# Tuning a minibinder against a Pseudomonas LuxR family regulator

The target is a LuxR family transcriptional regulator from Pseudomonas, and the binder is a helical miniprotein of 91 residues.

Target sequence: MIPRIIIADDHPAILHGCQVVLLNDSSFAKIQATVTSVPELFSALENHECDVLIVDYSMPGADMDGLQMLGVLNRRYPNLPVLVLTGEENLGILRLILEAKVRGIIQKNSDILCLPKAVRTVLRRGIYLNDALKKALAEAPRSTAGETLLSPRELEIVRLLASGKSPEDIAEILHRSIKTVSWGKNSAKRKLGIQSDAQLYQYYASLAKSTVEHAG

Starting binder: DSDAVSAFFRRLFKALNSLSSEETAALSKNSDRVVAIFKLLLRATQAVDADSDKNSLGTLTRAVLKAAPTLDSSDRKILQLFLRLISRSSQ

Folding the sequences together gives this model.
Amino acid sequence: MIPRIIIADDHPAILHGCQVVLLNDSSFAKIQATVTSVPELFSALENHECDVLIVDYSMPGADMDGLQMLGVLNRRYPNLPVLVLTGEENLGILRLILEAKVRGIIQKNSDILCLPKAVRTVLRRGIYLNDALKKALAEAPRSTAGETLLSPRELEIVRLLASGKSPEDIAEILHRSIKTVSWGKNSAKRKLGIQSDAQLYQYYASLAKSTVEHAG
Amino acid sequence: DSDAVSAFFRRLFKALNSLSSEETAALSKNSDRVVAIFKLLLRATQAVDADSDKNSLGTLTRAVLKAAPTLDSSDRKILQLFLRLISRSSQ
Repeated sequence: MIPRIIIADDHPAILHGCQVVLLNDSSFAKIQATVTSVPELFSALENHECDVLIVDYSMPGADMDGLQMLGVLNRRYPNLPVLVLTGEENLGILRLILEAKVRGIIQKNSDILCLPKAVRTVLRRGIYLNDALKKALAEAPRSTAGETLLSPRELEIVRLLASGKSPEDIAEILHRSIKTVSWGKNSAKRKLGIQSDAQLYQYYASLAKSTVEHAG
Repeated sequence: DSDAVSAFFRRLFKALNSLSSEETAALSKNSDRVVAIFKLLLRATQAVDADSDKNSLGTLTRAVLKAAPTLDSSDRKILQLFLRLISRSSQ
């Protein structure tokens, strides 16, 4: 049986690219619908048979997307394998997506050509992750999810770094040694599964925008 | 190898994911042409990947441009837009 696929992304050119990749072998899959919003996605699921859903993590302009959307999908369609399509590169956020019981993650910046492999994997009851993400998840401490795991000192250090303070400035502000500031920064990176300061800044900036549920 | 082809499409999809609302609307008016250009890109880059000594963004771009004379002027404009997006996102 040819798998029936629904694709949701608010960028129509991305939808067209995914279609071309999935339909390069004309007998591989049937595209039931391509939609550009969350309301259209749920309407398509009501009106079409679907064996695999490919859905963008972020679709602005709707009341619901991200982890909230994935929760509703898991509750309403518990047997539907969901592949999340995302431009997100932050490991902590990618870990939260995976913990939402999705059957895989397709990174827009590296994985679109692997869509047929991802679809085959989830149809065989597997989980699709690219090799780099598998390795990163295996190397990161499991307790690195969300800001609720950072100590008050770690969070304060990260906040001050994101505001542009040097480690020396932070040490003076907090009445701590530079070593203590460095350990707090490295502890935050370890807890979040992040390897670079640039990723740490990006994680904190995304929290300020309130783009991720913090119910960890 | 698939690394160069993957980088080519990675740059394209990254740029397409960040288009303005005006740019997105313009491409939506040309859906069939956009699909045709994606098909051309996929075939051209796969052919080069199979036989090249070293694949590069420049080598893949030249292979794609060799197919451009067979396109009508409207299709060629969309292809040129995609190639500009790939080049711009190299930064």

The site combines the target helix running through Ala13, His16, Gly17 and Val20 with a neighboring stretch from Lys108 to Leu113. The binder faces it mainly with its first and third helices.

Nothing here is measured in a lab: every structure and every outcome is a computed prediction. Each candidate makes substitutions in the best design so far and is compared with it. They carry forward only if it comes out ahead.

## K39E

Is K39E predicted to bind more tightly than the starting design? No, about as tightly. In the binder's third helix, Lys39 rests against target Val20, and Glu39 does the same. The contact probably uses the hydrocarbon stem both side chains share, leaving the charge unimportant.

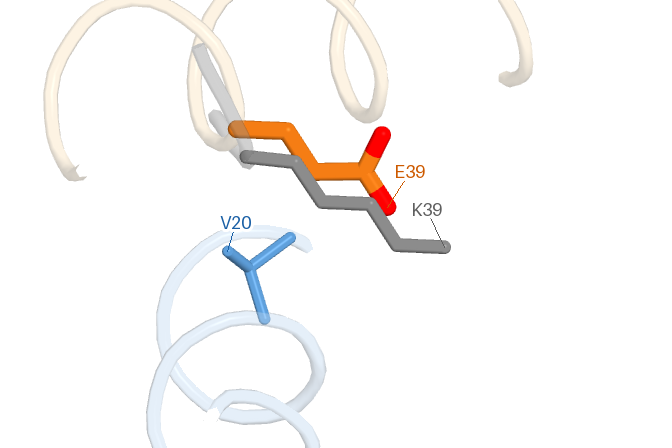
K39E beside target Val20, with the old side chain gray, the new one orange and target residues blue. The close-ups each come from a single predicted structure, whose polar contacts are dashed; the discussion ignores those that don't recur across predictions.

## Q46M

Does Q46M gain or lose predicted affinity? Neither. Farther along the third helix, Gln46 only grazes target Asn24, and Met46 only grazes target Leu113. A greasier side chain seems to offer little this far out.

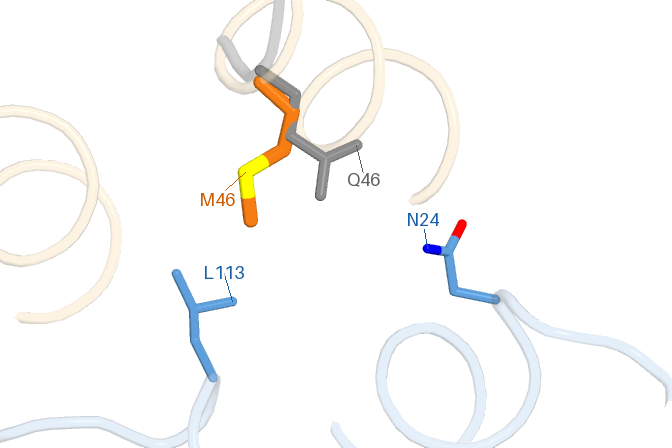
Q46M with target Asn24 and Leu113.

## L16V/S28N

What affinity change is expected from L16V/S28N? A large decrease. Binder Leu16, in the first helix, lies against target Ala13, while Ser28, in the second, brushes target Pro12. The candidate has no reliable binding pose, and either substitution could be responsible.

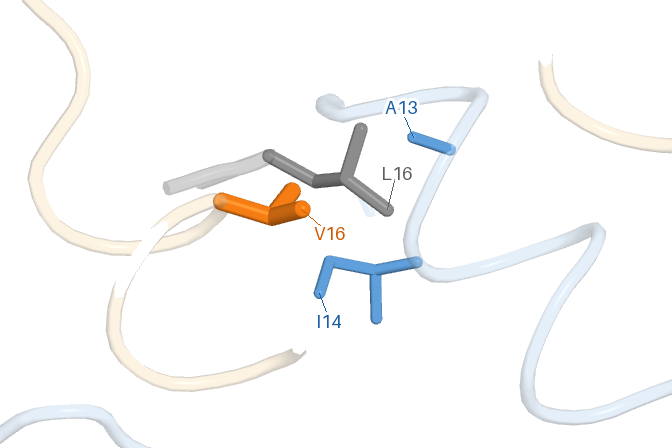
L16V with target Ala13 and Ile14.

## F9V/K39L

Would F9V/K39L change how the binder is predicted to bind? Yes, it binds far more weakly, with no dependable pose. The first helix loses the Phe9 ring that covers target Leu113, and the third loses the lysine beside target Val20. Since position 39 tolerates glutamate, the shortened side chain at 9 is the likelier cause, though the two are not separated here.

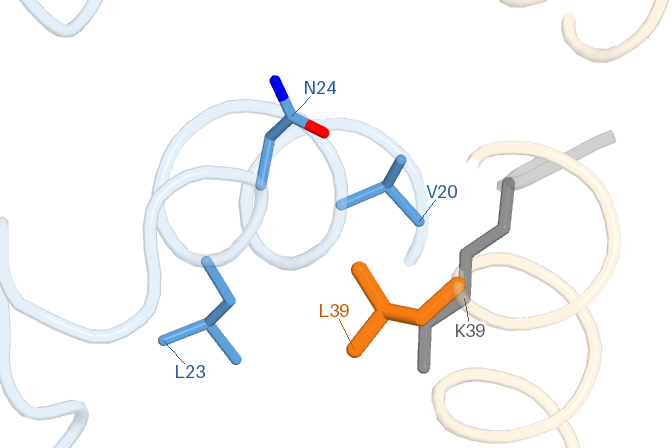
K39L with target Val20, Leu23 and Asn24.

## L16V

Would L16V alone hurt binding? Yes, it is predicted to hurt badly. This substitution is enough to leave the pose uncertain without S28N. Valine is shorter than leucine and less comfortable in a helix, so it may fail to reach target Ala13 or may unsettle the binder itself.

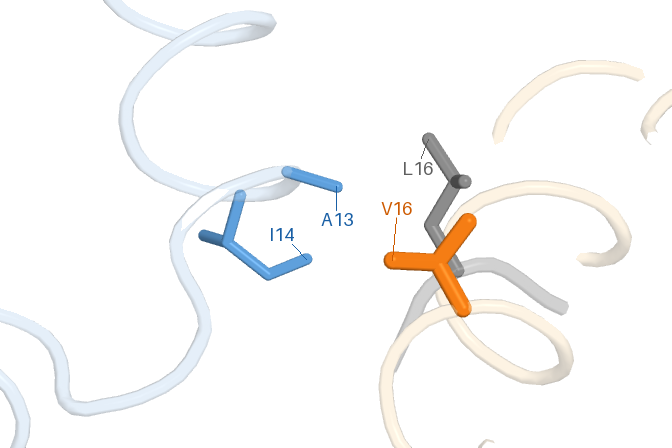
L16V with target Ala13 and Ile14.

## V5A/F9L

After V5A/F9L, how well is the binder expected to bind? Less well than before. In the first helix, Ala5 loses the light touch Val5 has on target Leu113, though Leu9 still meets that residue. Elsewhere, the hydrogen bond from binder Ser31 to target His16 disappears. Trimming both side chains may loosen the fit.

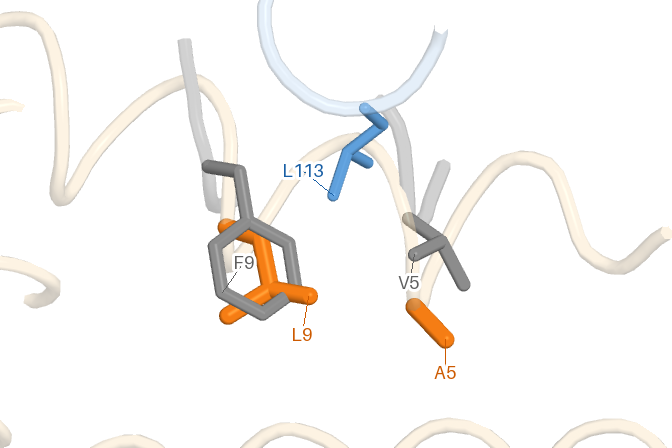
V5A/F9L with target Leu113.

## S6T/F13L

Is S6T/F13L predicted to bind more tightly? No, far less tightly, and no convincing pose emerges. Both substitutions lie in the first helix, where Ser6 just brushes target Leu113 but Phe13 nestles among target Ile14, Gly17 and Ile112. Losing that ring is the more plausible culprit, although Thr6 could contribute.

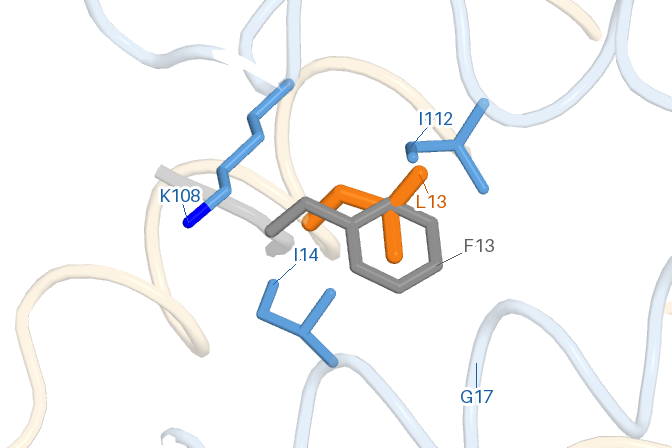
F13L with target Ile14, Gly17, Lys108 and Ile112.

## F13I

Does F13I gain or lose predicted affinity? It loses a great deal, and the binder cannot be placed with confidence. Isoleucine is hydrophobic too, so greasiness alone is not enough. Spanning target Ile14 and Ile112 probably takes the broad, flat ring of phenylalanine.

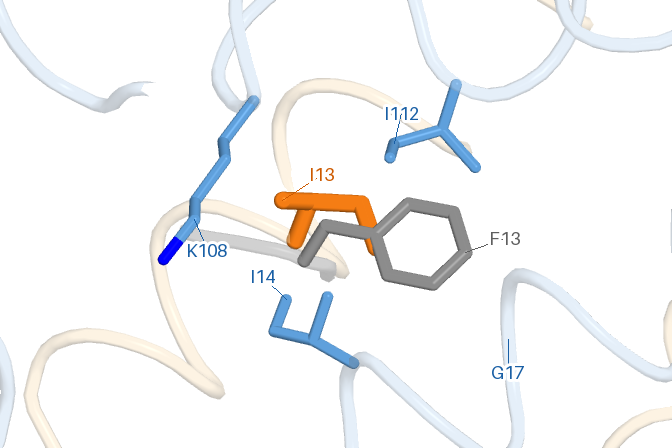
F13I with target Ile14, Gly17, Lys108 and Ile112.

## F38W

What affinity change is expected from F38W? A large increase. In the third helix, Phe38 lies over target His16, Gly17 and Val20. Trp38 keeps those contacts, reaches target Ile112 and forms a hydrogen bond to the backbone of target Ala13. Glycine's lack of a side chain probably leaves room for the larger ring, whose NH is a donor that phenylalanine lacks.

The first helix adjusts too: binder Ser6 and Arg10 meet target Asp111, and Phe9 reaches target Ile112, while Phe13 leaves target Gly17. This becomes the best design so far.

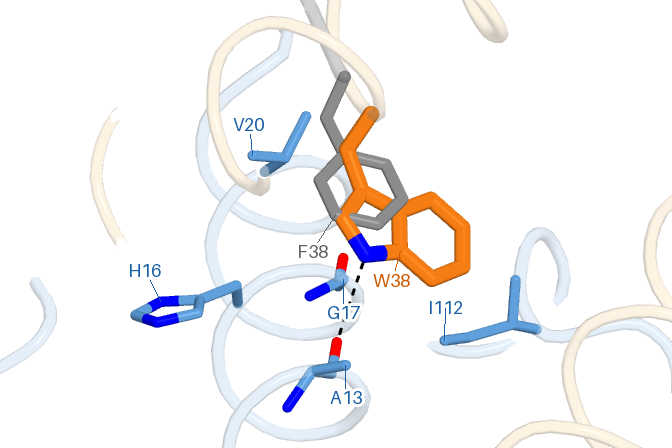
F38W with target Ala13, His16, Gly17, Val20 and Ile112.

## T24N/L42F

Would T24N/L42F change predicted binding? Yes, it becomes much weaker. In the second helix, binder Asn24 reaches target Pro12, where threonine has no lasting contact. In the third, Phe42 keeps leucine's contact with target Leu113 but trades target Asn24 for Val20.

Binder Phe9 also loses target Ile112, Arg10 loses target Asp111, and Lys14 loses its backbone hydrogen bond to target Lys108. A bulky ring at 42 may pry the first helix away, but neither substitution is tested alone.

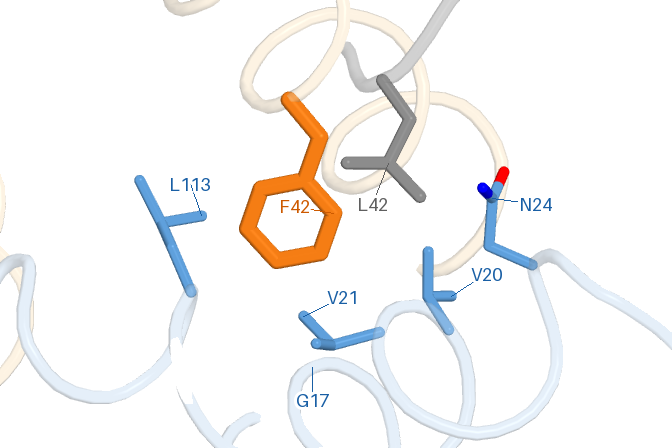
L42F with target Gly17, Val20, Val21, Asn24 and Leu113.

## S6M/K14R

Would S6M/K14R hurt binding? Yes, it is predicted to hurt considerably. Binder Ser6 hydrogen-bonds to target Asp111, which Met6 cannot do with its side chain, and it merely skims target Ser110. Binder Lys14 bonds backbone to backbone with target Lys108 and leans on Asn109, whereas Arg14 only grazes target Val212 and Glu213.

The whole pose shifts, and binder Phe9 and Arg10 lose contacts too. Arginine has the same backbone as lysine, so that bond is probably lost through the shift, which either substitution might cause.

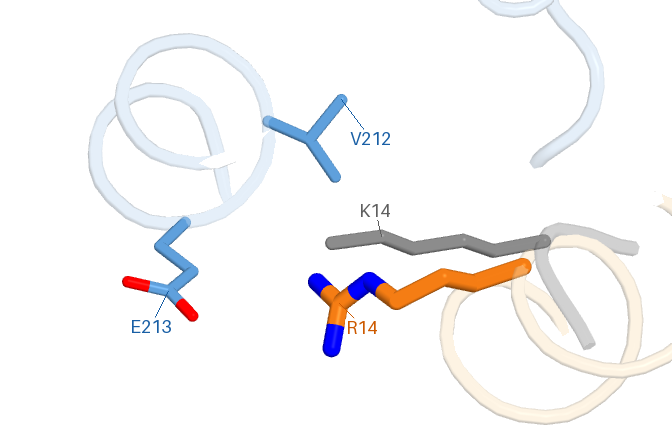
K14R with target Val212 and Glu213, the old binder laid onto the new pose.

## F9S/F13L

After F9S/F13L, how well is the binder expected to bind? Far less well, with no trustworthy pose. In the best design so far, Phe9 covers target Ile112 and Leu113, and Phe13 touches target Ile14, Ile106, Lys108 and Ile112. Removing both rings presumably strips away much of the first helix's hydrophobic grip.

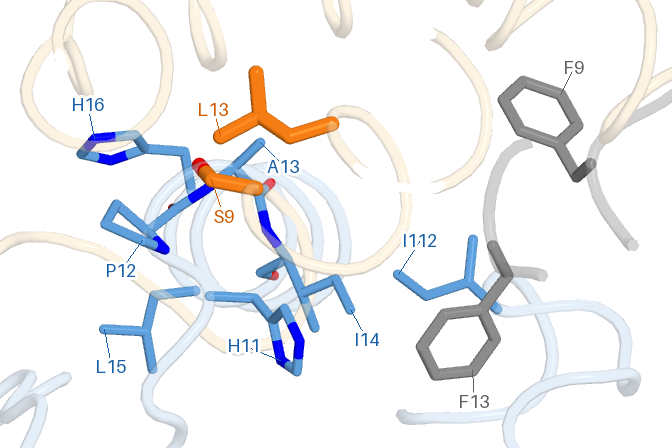
F9S/F13L laid onto the earlier design's pose, with target His11 through His16 and Ile112.

## L19Q/V35A

Is L19Q/V35A predicted to bind more tightly? No, much less tightly. Binder Leu19 sits in a loop with no regular target contact, and Gln19 only brushes target His11. In the third helix, Val35 presses on target His16, while Ala35 just skims target Val20. Binder Ser31 also loses its hydrogen bond to that histidine. Alanine may leave His16 poorly supported, or a polar residue at 19 may disturb the binder's fold.

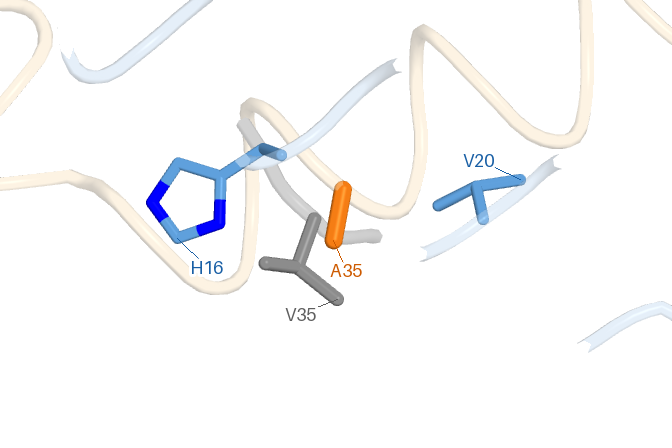
V35A with target His16 and Val20.

## F9I

Does F9I gain or lose predicted affinity? It loses heavily, and the pose becomes unreliable. This isolates binder position 9. As with the earlier valine, leucine and serine, the replacement is smaller and has no ring, so it probably covers the target's Ile112 and Leu113 patch less well.

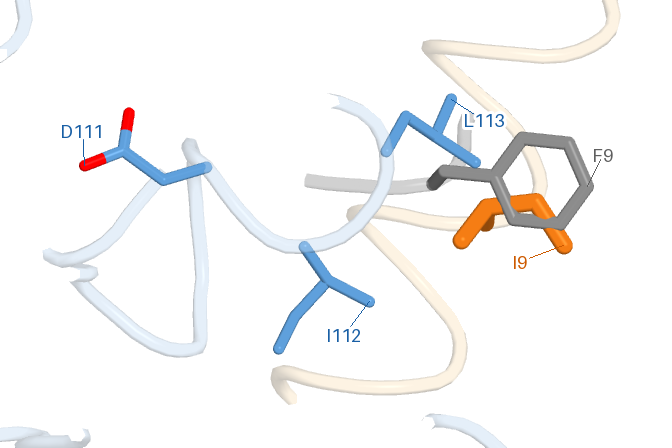
F9I with target Asp111, Ile112 and Leu113.

## T24N/K39E

What affinity change is expected from T24N/K39E? An increase. Binder Asn24 again reaches target Pro12, and Glu39 keeps lysine's contact with target Val20. New contacts also join binder Asn17 to target Ile14, Ser28 to target Pro12, and Val35 to target Val20.

K39E is neutral in the starting design, which hints that T24N helps and that L42F causes the earlier loss. Still, neither T24N nor K39E is tested alone alongside Trp38. Both carry forward into the new best design so far.

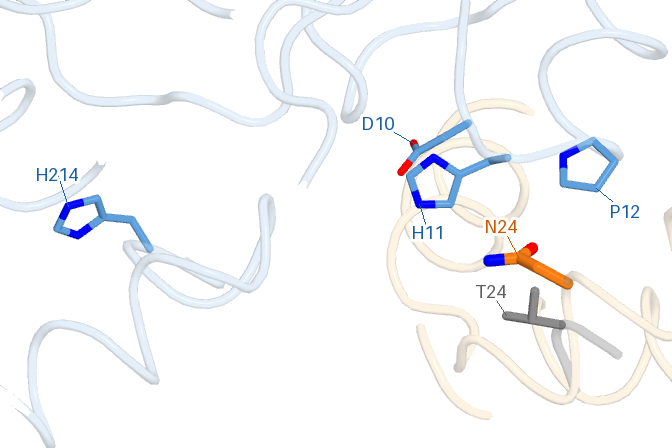
T24N with target Asp10, His11, Pro12 and His214.

## N17R/L27F

Would N17R/L27F change predicted binding? Yes, it becomes far weaker, with no credible pose. Binder Asn17, in the first helix, hydrogen-bonds to target His11 and Lys108 and touches Ile14. Leu27, in the second, only grazes target Pro12 and Ala13. A long, positive arginine may sit badly beside that lysine, though the bulkier Phe27 could also interfere.

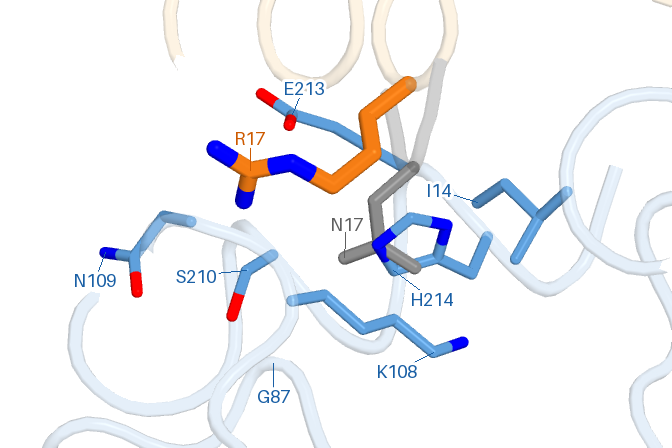
N17R with target Ile14, Gly87, Lys108, Asn109, Ser210, Glu213 and His214.

## F9L/N17Q

Would F9L/N17Q hurt binding? Yes, it is predicted to hurt a lot. Binder Leu9 keeps target Leu113 but loses Ile112. Gln17 still hydrogen-bonds to target Lys108 and touches Ile14 and His11, but the backbone hydrogen bond with His11 is gone.

Binder Lys14 also lets go of target Lys108 and Asn109, and Ser31 loses its bond to target His16. Two conservative substitutions seem to unseat a close fit, and their shares cannot be separated.

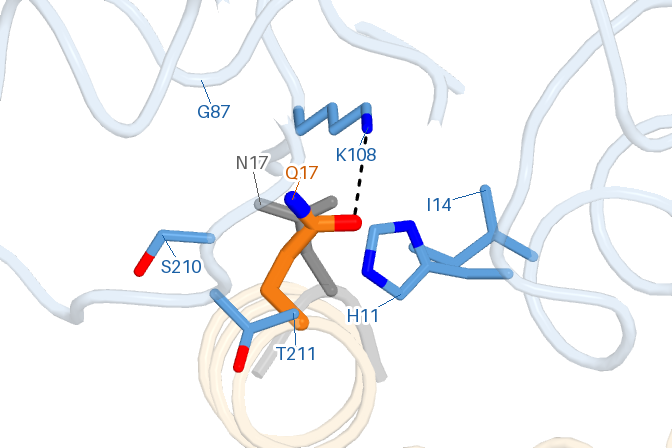
N17Q with target His11, Ile14, Gly87, Lys108, Ser210 and Thr211.

## What this target wants from a binder

The best design overall is T24N/F38W/K39E, with a confidently modelled interface and much stronger predicted binding than the start.

Final binder: DSDAVSAFFRRLFKALNSLSSEENAALSKNSDRVVAIWELLLRATQAVDADSDKNSLGTLTRAVLKAAPTLDSSDRKILQLFLRLISRSSQ

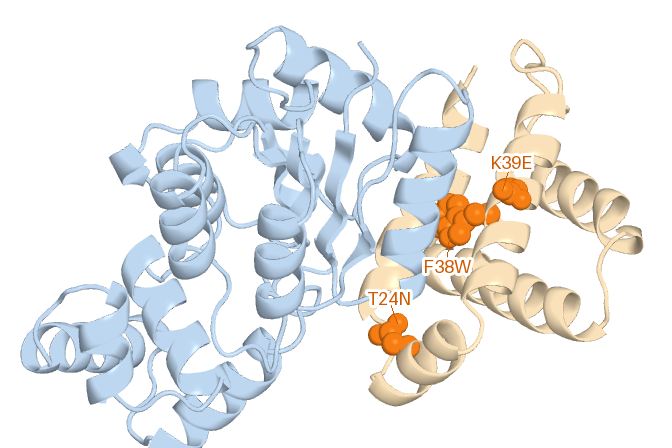
The final complex, with the target pale blue, the binder pale orange and side chains that differ from the start as orange spheres.

The predictions favor three aromatic anchors on the binder. Phe9 covers target Ile112 and Leu113, and Phe13 fits among target Ile14, Lys108 and Ile112. Trp38 lies over target Gly17 while hydrogen-bonding to the backbone of target Ala13. Binder position 16 prefers leucine to valine against target Ala13 and Ile14.

Around this core, the favored design uses small polar side chains: Ser6 for target Asp111, Asn17 for target Lys108 and Ser31 for target His16. It keeps Lys14, Val35 and Leu42, and brings binder Asn24 against target Pro12, though the evidence for these comes only from contacts and paired substitutions. Position 39 accepts either charge, and 46 accepts glutamine or methionine.

Above all, the predictions argue against replacing the rings at 9 and 13 with smaller side chains or shortening Leu16. More tentatively, they discourage extra bulk at 6, 17 and 42.